# Computed mutational analysis of a nanobody against an archaeal ATP-binding protein

The target was an ATP-binding protein from Candidatus Woesearchaeota; the sequence used may cover only one of its domains. The binder was a nanobody, a single antibody domain that contacts its target mainly through three variable loops, CDR1, CDR2 and CDR3. Both chains are numbered sequentially from the first residue shown.

Target sequence: METLHQKSPSKMEIFTAIQVCYELNEDNRKREFAGLIGAMKRLRLTKGIILTYDQEDELKIGGKPVVIKPVWKWLVECSHNQ

Starting nanobody sequence: QVQLQESGGGLVQAGGSLRVSCAASGRTVDILVSAWFRQAPGKEREFLAAMFGDGRVLYGDSVRGRFTISRDYAKNSVDLQLDGLRPEDTAVYYCAALVRLPDGPPPRVSLYWGQGTQVTVSS

Backbone model:
């Protein structure tokens, strides 16, 4: 389980929990979501991202937004913030 | 900290090949994802290829089987082989890495970009 540490205009911010998981399936979904939600609670983060090979979704788990996104798409988005 | 350095760019004739390499230096880190992008003048950065930590790869649609990402264990680099080069492939090629830093609980991730290497393809 990892947290994103991005440079920000005002200060160092850790505000998104990140899980890198090649594929979400019936065998690992519960474990991956539980791990992400646990990290979000421990770190008081309000959103989480699961980076995958090609799966894309937007969910709420325990009332908190979780985005499932292909890693290439997320990296493209990050490149625009350079 | 961690620095990424691209190398292998240069001038090549259309139809030619180049190999660009991305080496990480600084602290030993766990690389979760390595990626290659390019940016031509006046264009947005374009995704080319990525490699996950377990070696699985994916490619952007624009490369159409001409580019191959691989790990060079002797150089400790992630390379992109550019074959069948065309003038429209002219761009600065950037590597990026999503790394897990070993410091503190919880482990942190950071996204690093290299400075880029120029690839110029003449007609």
């Amino acid at each position: 389980m990892e947290t994103l540490h991005q440079k920000s205009p005002s200060k160092m911010e850790i505000f998104t929990a990140i899980q890198v998981c090649y594929e979400l399936n019936e065998d690992n979904r519960k474990r991956e979501f539980a791990g992400l939600i646990g990290a979000m609670k421990r770190l008081r983060l309000t959103k989480g991202i699961i980076l995958t090979y090609d799966q894309e979704d937007e969910l709420k788990i325990g009332g908190k937004p979780v985005v499932i996104k292909p890693v290439w798409k997320w990296l493209v988005e990050c490149s625009h913030n350079q | 900290q961690v620095q990424l350095q691209e190398s292998g760019g240069g001038l090549v004739q259309a139809g030619g090949s180049l190999r660009v390499s991305c080496a990480a230096s600084g602290r030993t880190v766990d690389i979760l994802v390595s990626a290659w992008f390019r940016q031509a003048p006046g264009k947005e950065r374009e995704f080319l290829a990525a490699m996950f930590g377990d070696g699985r790869v994916l490619y952007g649609d624009s490369v159409r089987g001409r580019f191959t990402i691989s790990r060079d264990y002797a150089k400790n680099s992630v390379d992109l082989q550019l074959d069948g080069l065309r003038p429209e492939d002219t761009a600065v090629y950037y590597c990026a890495a999503l790394v897990r830093l070993p410091d503190g609980p919880p482990p942190r991730v950071s996204l690093y970009w290299g400075q880029g290497t120029q690839v110029t393809v003449s007609s």

The modelled site on the target was largely hydrophobic. It combined strand residue Val20, loop residues Tyr22 and Tyr53, and helical residues Leu43, Val71, Trp72, Trp74, Leu75, Val76 and Cys78, with polar Ser79, His80 and Gln82 at one edge. In the starting design, the binder's Phe52 and Leu58 (CDR2) covered the two tyrosines, while Leu98 and Leu111 (CDR3) met Trp74, Leu75 and Cys78. Framework residues Phe37, Glu44, Arg45, Phe47 and Trp113 contacted the helical surface and its polar edge.

All structures here are models, and every gain, loss or absence of effect reported below was computed, not measured. Each mutant was compared with the best design so far, which at the outset was the starting design.

## 1. L32A

This mutant replaced Leu32, in CDR1 of the binder, with alanine. The mutation was predicted to be neutral for the stability of the complex, and the starting design was retained. Leu32 had rested against target Val20, and the smaller Ala32 still did. That preserved hydrophobic contact may be why so little changed.

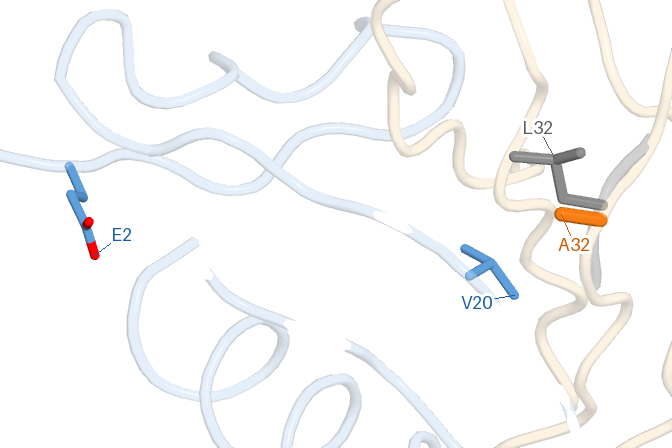
Close-up of L32A, with the old side chain in gray, the new one in orange, and target residues Glu2 and Val20 in blue. Dashes in these pictures mark polar contacts in a single prediction; the text follows the consensus of the predictions, so the two can differ.

## 2. R56H + V109I

Two binder loops changed here: Arg56 in CDR2 became histidine, and Val109 in CDR3 became isoleucine. The mutant was predicted to have no appreciable effect on stability, so the starting design remained the best design so far. Arg56 had made no lasting contact, whereas His56 lay against target Tyr22. Val109 had paired backbone to backbone with target His5; Ile109 instead contacted Ile18. The new contacts may simply have offset the lost pairing.

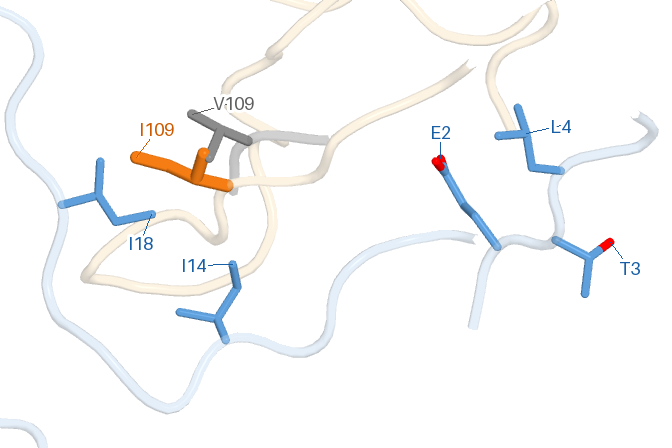
Close-up of V109I, with target residues including Ile14 and Ile18.

## 3. A35Y + R100F + S110D

This mutant combined a CDR1 mutation, A35Y, with two in CDR3, R100F and S110D. It was predicted to destabilize the complex severely, and the starting design was kept. Beforehand, Ala35 had only grazed target Leu75, Arg100 had touched Glu2 lightly, and Ser110 had no lasting partner. The model could not place the mutant reliably on the target, so its new contacts cannot be read. Tyrosine is far bulkier than alanine, and crowding at position 35 is one possible cause, but the three mutations were not separated.

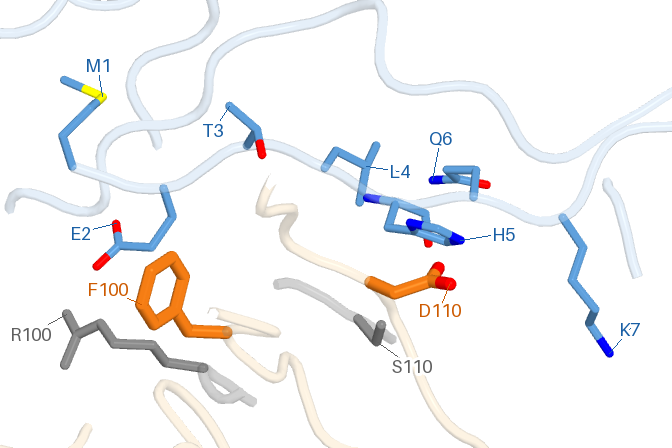
Close-up of R100F and S110D, with the mutant laid onto the earlier design's pose and target residues including Glu2 and His5.

## 4. T28R + L32A + V109Y

Here T28R and L32A altered CDR1, and V109Y altered CDR3. The mutant was predicted to stabilize the complex and became the best design so far, carrying all three mutations forward. Neither Thr28 nor Arg28 held a lasting contact, and Ala32 now only brushed target Val20. Tyr109 gave up the backbone pairing with His5 but covered Ile18 and Val20, a hydrophobic pair that an aromatic ring could suit. The binder also shifted, moving Pro106 from Leu43 to Ala39 and bringing Arg108 onto Leu43. L32A had been neutral alone, but the shares of the other two mutations remain unresolved.

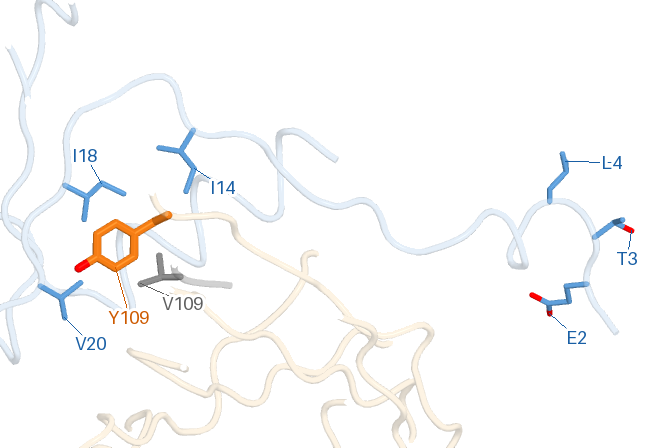
Close-up of V109Y, with target residues including Ile18 and Val20.

## 5. L98M + Y109D + Y112F

All three mutations fell in CDR3. Together they were predicted to destabilize the complex strongly, and the best design so far was unchanged. Met98 kept the contact that Leu98 had made with target Trp74 and added Leu51 and Leu75. Asp109, however, lost Ile18 and Val20, and Phe112 lost Lys11. Elsewhere, Pro106 left Ala39, Arg108 left Leu43, and the backbone bond between Leu111 and Met12 disappeared as the pose moved. A charged aspartate is a poor match for the hydrophobic surface that Tyr109 had covered, a likely though unisolated contributor.

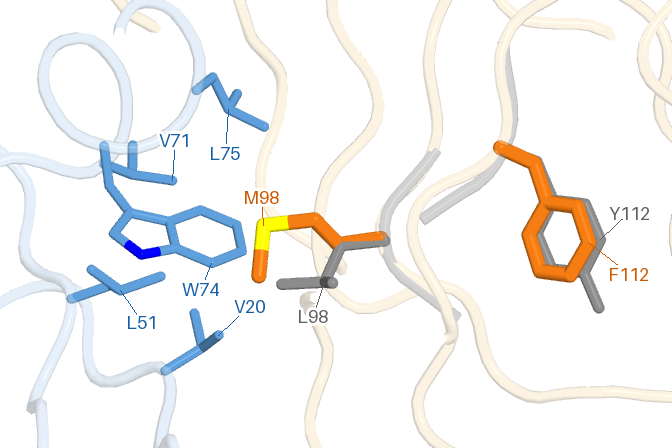
Close-up of L98M and Y112F, with the old binder laid onto the new pose and target residues including Trp74 and Leu75.

## 6. F52I + S110P

This mutant paired F52I in CDR2 with S110P in CDR3. A large destabilization was predicted, so the mutant was not carried forward. Phe52 had spanned target Val20, Tyr22, Tyr53 and Val71; Ile52 retained only the two tyrosines. Ser110 had lightly touched Lys11, Met12 and Ile14, and Pro110 held none of them steadily. Contacts from Arg108 to Leu43 and from Trp113 to Gln82 were also lost. Isoleucine's smaller side chain probably left part of the Phe52 surface uncovered, although the proline may have contributed.

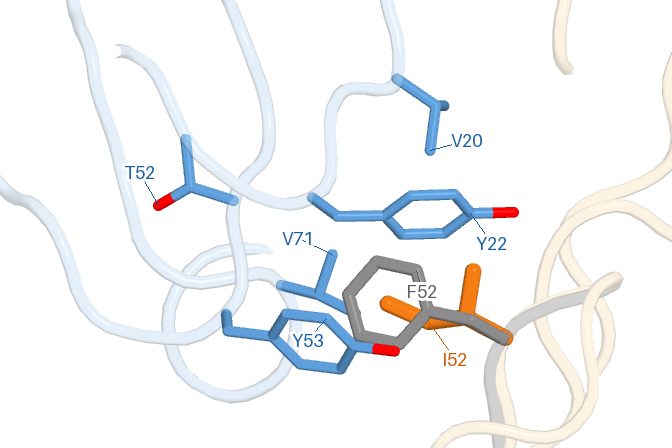
Close-up of F52I, with target residues including Val20, Tyr22, Tyr53 and Val71.

## 7. L58I + R108E + L111V

L58I changed CDR2, while R108E and L111V changed CDR3. The combination was predicted to be strongly destabilizing, and the best design so far stayed in place. Ile58 kept target Tyr53 but lost Trp72. Glu108 gave up Leu43 for faint touches on Lys11 and Ile14. Val111 lost Met12 and Cys78, including the backbone bond to Met12, though it gained Trp74 beside Leu75. Valine's shorter side chain may explain some of that loss. The pose also shifted, removing the Val57 backbone bond to Tyr53 and the contacts of Pro106 with Ala39 and Tyr112 with Lys11.

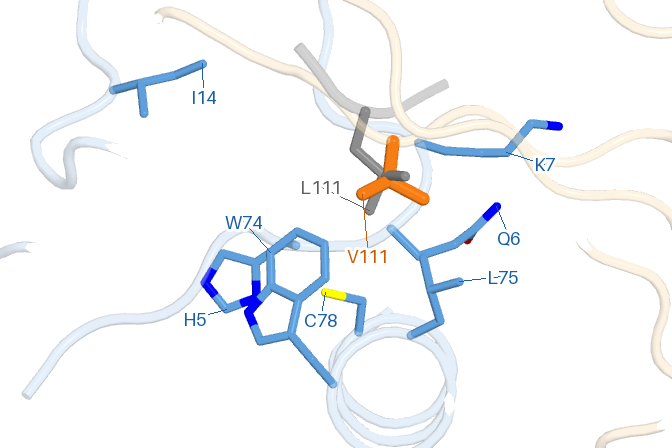
Close-up of L111V, with target residues including Trp74, Leu75 and Cys78.

## 8. L98A + G104L + S110R

Three CDR3 positions changed: Leu98 to alanine, Gly104 to leucine and Ser110 to arginine. The mutant was predicted to destabilize the complex by a wide margin and was set aside. Leu98 had been seated against target Trp74, Gly104 had come near Arg42, and Ser110 had made light contact with Lys11, Met12 and Ile14. No reliable placement emerged for the mutant, so the fate of those contacts is unknown. Removing most of leucine's hydrophobic bulk at position 98 could have weakened the anchoring, but the data do not single out that mutation.

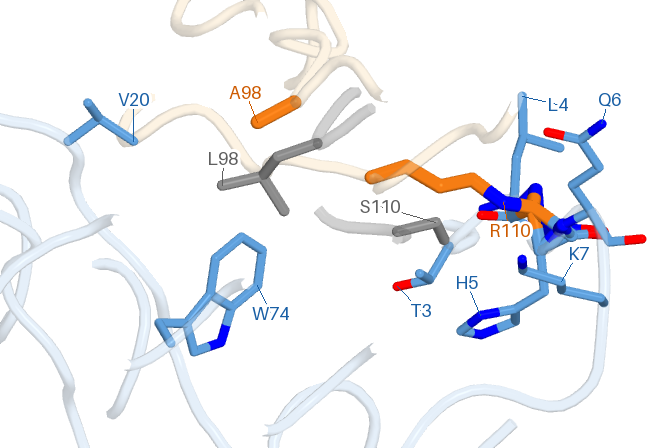
Close-up of L98A and S110R, with target residues including Lys7 and Trp74.

## 9. L58P + L98I + R108G

This mutant joined L58P in CDR2 to L98I and R108G in CDR3. It was predicted to destabilize the complex, and the best design so far was retained. Pro58 held target Tyr53 but not Trp72. Ile98 kept Trp74 and added Leu75, so lost contact at that position does not account for the result. Gly108, having no side chain, could no longer cover Leu43, a plausible part of the loss. With a shifted pose, the Val57 backbone bond to Tyr53 and the Pro106 contact with Ala39 also vanished.

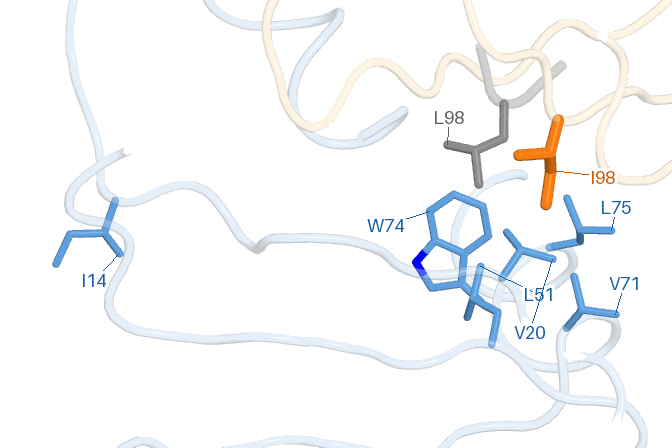
Close-up of L98I, with target residues including Trp74 and Leu75.

## 10. R56H + R108K

R56H altered CDR2 and R108K altered CDR3. This mutant was predicted to stabilize the complex, and both mutations entered the best design so far. His56 contacted target Tyr22 as Arg56 had, and Lys108 stayed against Leu43. Lysine, like arginine, is long and positively charged, which may be why that contact survived. Elsewhere, Phe52 reached Thr52 and the binder's Asp103 formed a salt bridge with Arg42, while the Val57 backbone bond to Tyr53 was lost. The benefit cannot be assigned to either mutation alone.

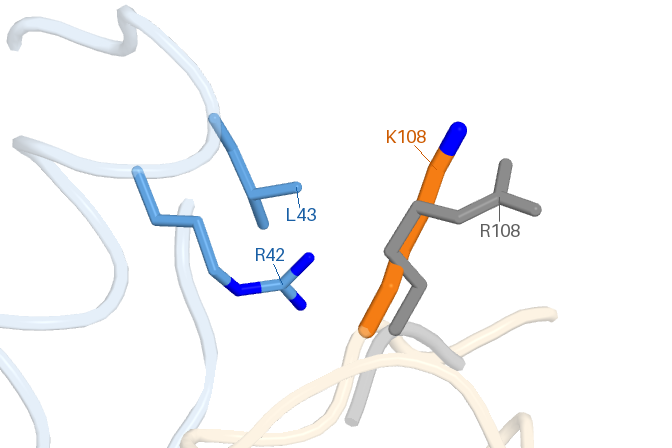
Close-up of R108K, with target residues Arg42 and Leu43.

## 11. L98S + Y109Q

Both mutations placed polar side chains in CDR3. The mutant was predicted to be heavily destabilizing, leaving the best design so far as it was. Leu98 had contacted target Ile18 and Trp74; Ser98 kept only the tryptophan. Tyr109 had covered Ile18 and Val20, and Gln109 found no lasting partner. The pose shifted, and new contacts from Ala35 to Leu75 and from Leu101 to Ala17 and Ile18 did not compensate. Leu58 lost Trp72, Pro106 lost Gly38, and the salt bridge between Asp103 and Arg42 broke. Polar groups probably suited this hydrophobic patch poorly.

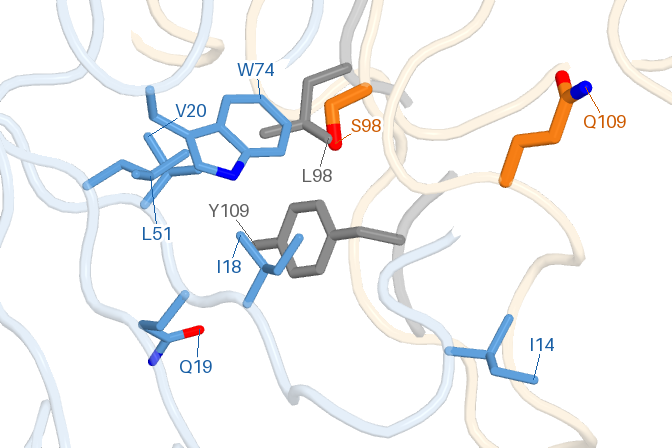
Close-up of L98S and Y109Q, with target residues including Ile18, Val20 and Trp74.

## 12. V57Q + L111D

V57Q changed CDR2 and L111D changed CDR3. A strong destabilization was predicted, and neither mutation was kept. Val57 had merely skimmed target Tyr53, and Gln57 made no steady contact. Leu111 had bonded through its backbone to Met12 and covered Met12, Trp74, Leu75 and Cys78; Asp111 retained only Cys78. The shifted pose brought Phe37 onto Trp72 and Trp113 onto Leu75, but cost Ala32 its contact with Val20 and both Phe37 and Arg45 theirs with Ser79. A negative charge in this largely hydrophobic area is a reasonable explanation.

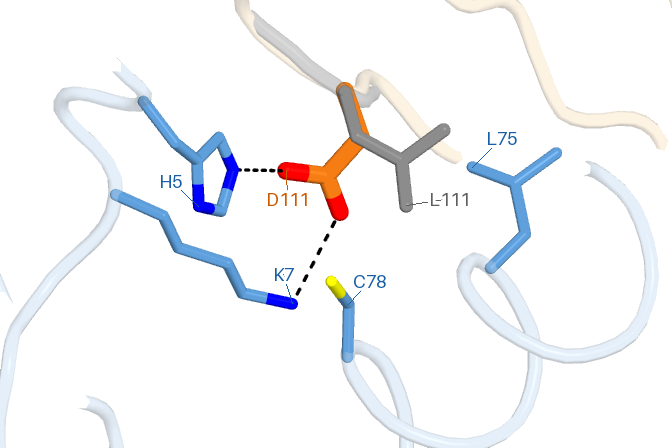
Close-up of L111D, with the old binder laid onto the new pose and target residues including Leu75 and Cys78.

## 13. L98A + S110D

This CDR3 double mutant changed Leu98 to alanine and Ser110 to aspartate. It was predicted to destabilize the complex greatly, and the best design so far did not change. Leu98 had contacted target Ile18 and Trp74, and Ser110 had rested on Lys11. The mutant could not be docked with confidence, so no new contacts explain the loss. Alanine offers less hydrophobic surface than leucine, which may have mattered, but the two effects remain entangled.

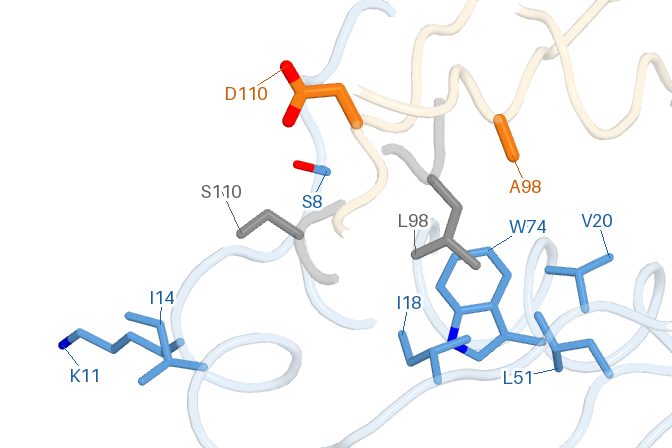
Close-up of L98A and S110D, with target residues including Lys11, Ile18 and Trp74.

## 14. P107G

A single mutation replaced Pro107, in CDR3, with glycine. It was predicted to stabilize the complex, and P107G joined the best design so far. Pro107 had barely met target Arg42, whereas Gly107 paired backbone to backbone with Ile18. Glycine is more flexible than proline, which may have allowed this pairing. Pro105 also gained Leu43, while Pro106 lost Gly38 and Ala39 and the Asp103 salt bridge with Arg42 disappeared. Because nothing else was mutated, the predicted gain belongs to P107G.

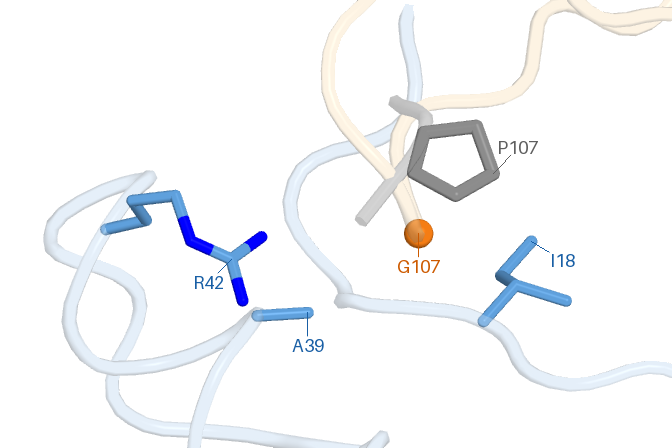
Close-up of P107G, with target residues Ile18, Ala39 and Arg42.

## 15. F52W + L98F + L111F

Three hydrophobic residues were exchanged for other aromatic or larger ones: F52W in CDR2, and L98F and L111F in CDR3. The mutant was predicted to destabilize the complex strongly and was not adopted. Trp52 lost target Val20 and Tyr22, keeping Thr52, Tyr53 and Val71. Phe98 gained Val20 and Leu51, and Phe111 kept its backbone bond to Met12 but not its side-chain contact there. Lys108 formed a salt bridge with Glu13, yet Phe37 lost Ser79, Pro105 lost Leu43 and the Gly107 pairing with Ile18 broke. Added bulk may have disturbed the fit.

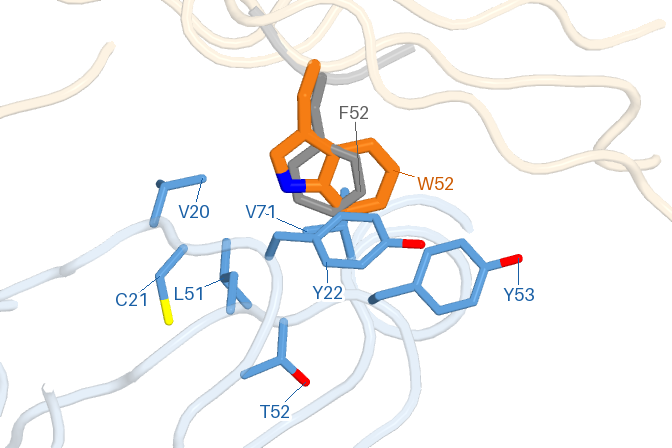
Close-up of F52W, with target residues including Val20, Tyr22, Tyr53 and Val71.

## 16. S110G

Only Ser110, in CDR3, changed, becoming glycine. The mutation was predicted to destabilize the complex, so serine was retained. Direct contacts differed little: Ser110 had grazed target Lys11 and Ile14, and Gly110 grazed these and Met12. The larger differences lay nearby, where Gly107 lost its backbone pairing with Ile18 and Phe37 lost Ser79, while the backbone of Pro106 bonded to Arg42. Extra flexibility from glycine may have loosened the loop.

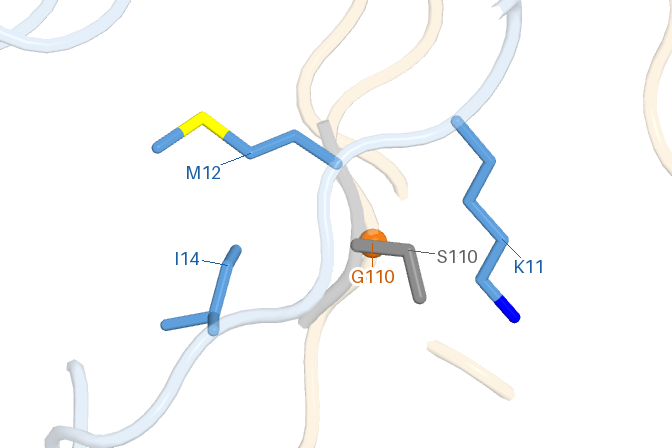
Close-up of S110G, with target residues Lys11, Met12 and Ile14.

## 17. A32F + F52Y + Y112W

Each binder loop received one mutation: A32F in CDR1, F52Y in CDR2 and Y112W in CDR3. Together they were predicted to be severely destabilizing, and the best design so far held its place. Phe32 kept target Val20 and added a backbone bond to Tyr22; Trp112 kept Lys11 and added Ser10. Tyr52 lost Val20 and Thr52. Gly53 and Asp54 gained Tyr22, and Gln115 gained Lys7, but His56 lost Tyr22, Leu58 lost Tyr53 and Leu98 lost Ile18. With gains and losses so mixed, the contacts do not explain the size of the predicted penalty.

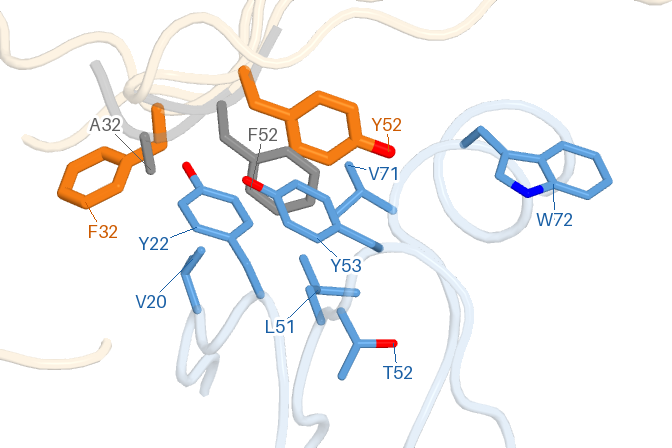
Close-up of A32F and F52Y, with target residues including Val20, Tyr22, Tyr53 and Val71.

## 18. F52S + P106G

F52S altered CDR2 and P106G altered CDR3. The pair was predicted to destabilize the complex markedly, and neither mutation was carried forward. Phe52 had covered target Val20, Tyr22, Thr52, Tyr53 and Val71; Ser52 held none of them. Gly106 exchanged the Pro106 contact with Arg42 for a backbone bond to Gln19. Phe37 also lost Ser79, Leu98 lost Ile18 and Pro105 lost Leu43. Serine is too small and polar to replace phenylalanine's hydrophobic coverage, a probable but not isolated cause.

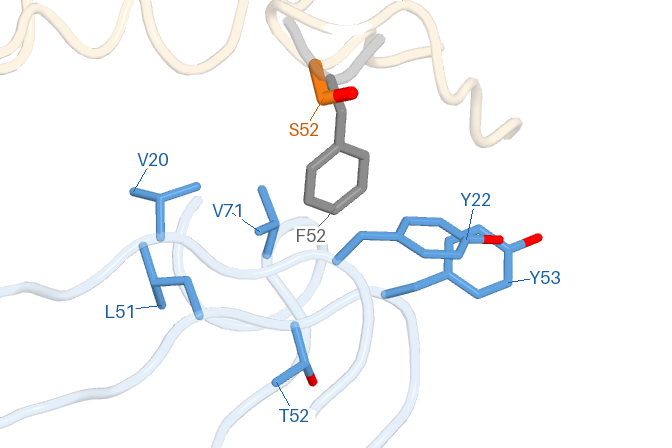
Close-up of F52S, with target residues including Val20, Tyr22, Tyr53 and Val71.

## The best design overall

The best design overall was the P107G mutant, which also carried T28R, L32A, R56H, R108K and V109Y. Relative to the starting design, it was predicted to stabilize the complex by a large margin.

Best nanobody sequence: QVQLQESGGGLVQAGGSLRVSCAASGRRVDIAVSAWFRQAPGKEREFLAAMFGDGHVLYGDSVRGRFTISRDYAKNSVDLQLDGLRPEDTAVYYCAALVRLPDGPPGKYSLYWGQGTQVTVSS

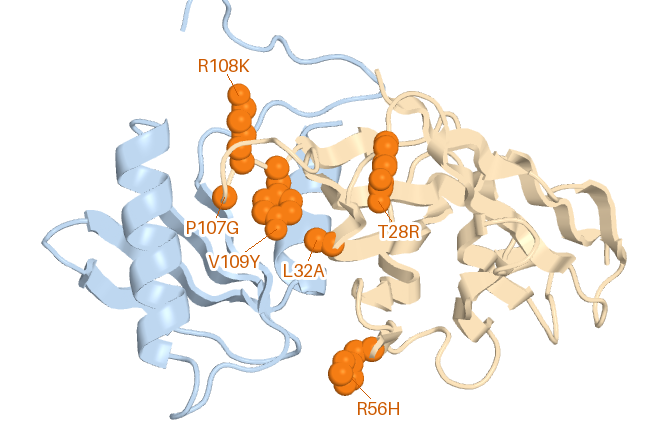
The whole complex, with the target in pale blue, the binder in pale orange, and side chains that differ from the starting design shown as orange spheres.

## What this target wants from a binder

The predictions favor a broad hydrophobic interface supported by backbone pairing. In CDR2, Phe52 spanned Val20, Tyr22, Thr52, Tyr53 and Val71 on the target. Isoleucine, tryptophan, tyrosine and serine there all appeared in strongly destabilized mutants, so phenylalanine is the safest choice, although none was examined alone. Leucine is likewise favored at position 58, against Tyr53 and Trp72; isoleucine and proline occurred only in losing combinations.

In CDR3, Leu98 faced Ile18 and Trp74, and Leu111 faced Met12, Leu75 and Cys78. Every replacement at either position accompanied a predicted loss, even where some contacts were kept or gained. The case for leucine is therefore consistent but not isolated. Position 109 appears to suit an uncharged, hydrophobic or aromatic side chain over Ile18 and Val20: tyrosine arrived with a gain and isoleucine with no change, while aspartate and glutamine accompanied large losses.

The clearest single-mutation lessons concern the CDR3 backbone. Glycine is favored at 107, where it paired with Ile18, and serine is preferred to glycine at 110. Aspartate, proline and arginine at 110 also appeared in losing mutants, but always with other mutations. At 108, a long, positively charged side chain resting on Leu43 is the best-supported option, since glutamate and glycine came with losses. Position 32 tolerated alanine on its own.

The framework contacts of Phe37, Glu44, Arg45, Phe47 and Trp113 with the helical surface and its polar edge were never mutated directly, so keeping them is prudent rather than proven. Overall, the predictions advise against placing acidic or small polar groups over the hydrophobic patch, and against assuming that extra bulk or extra contacts will stabilize the complex.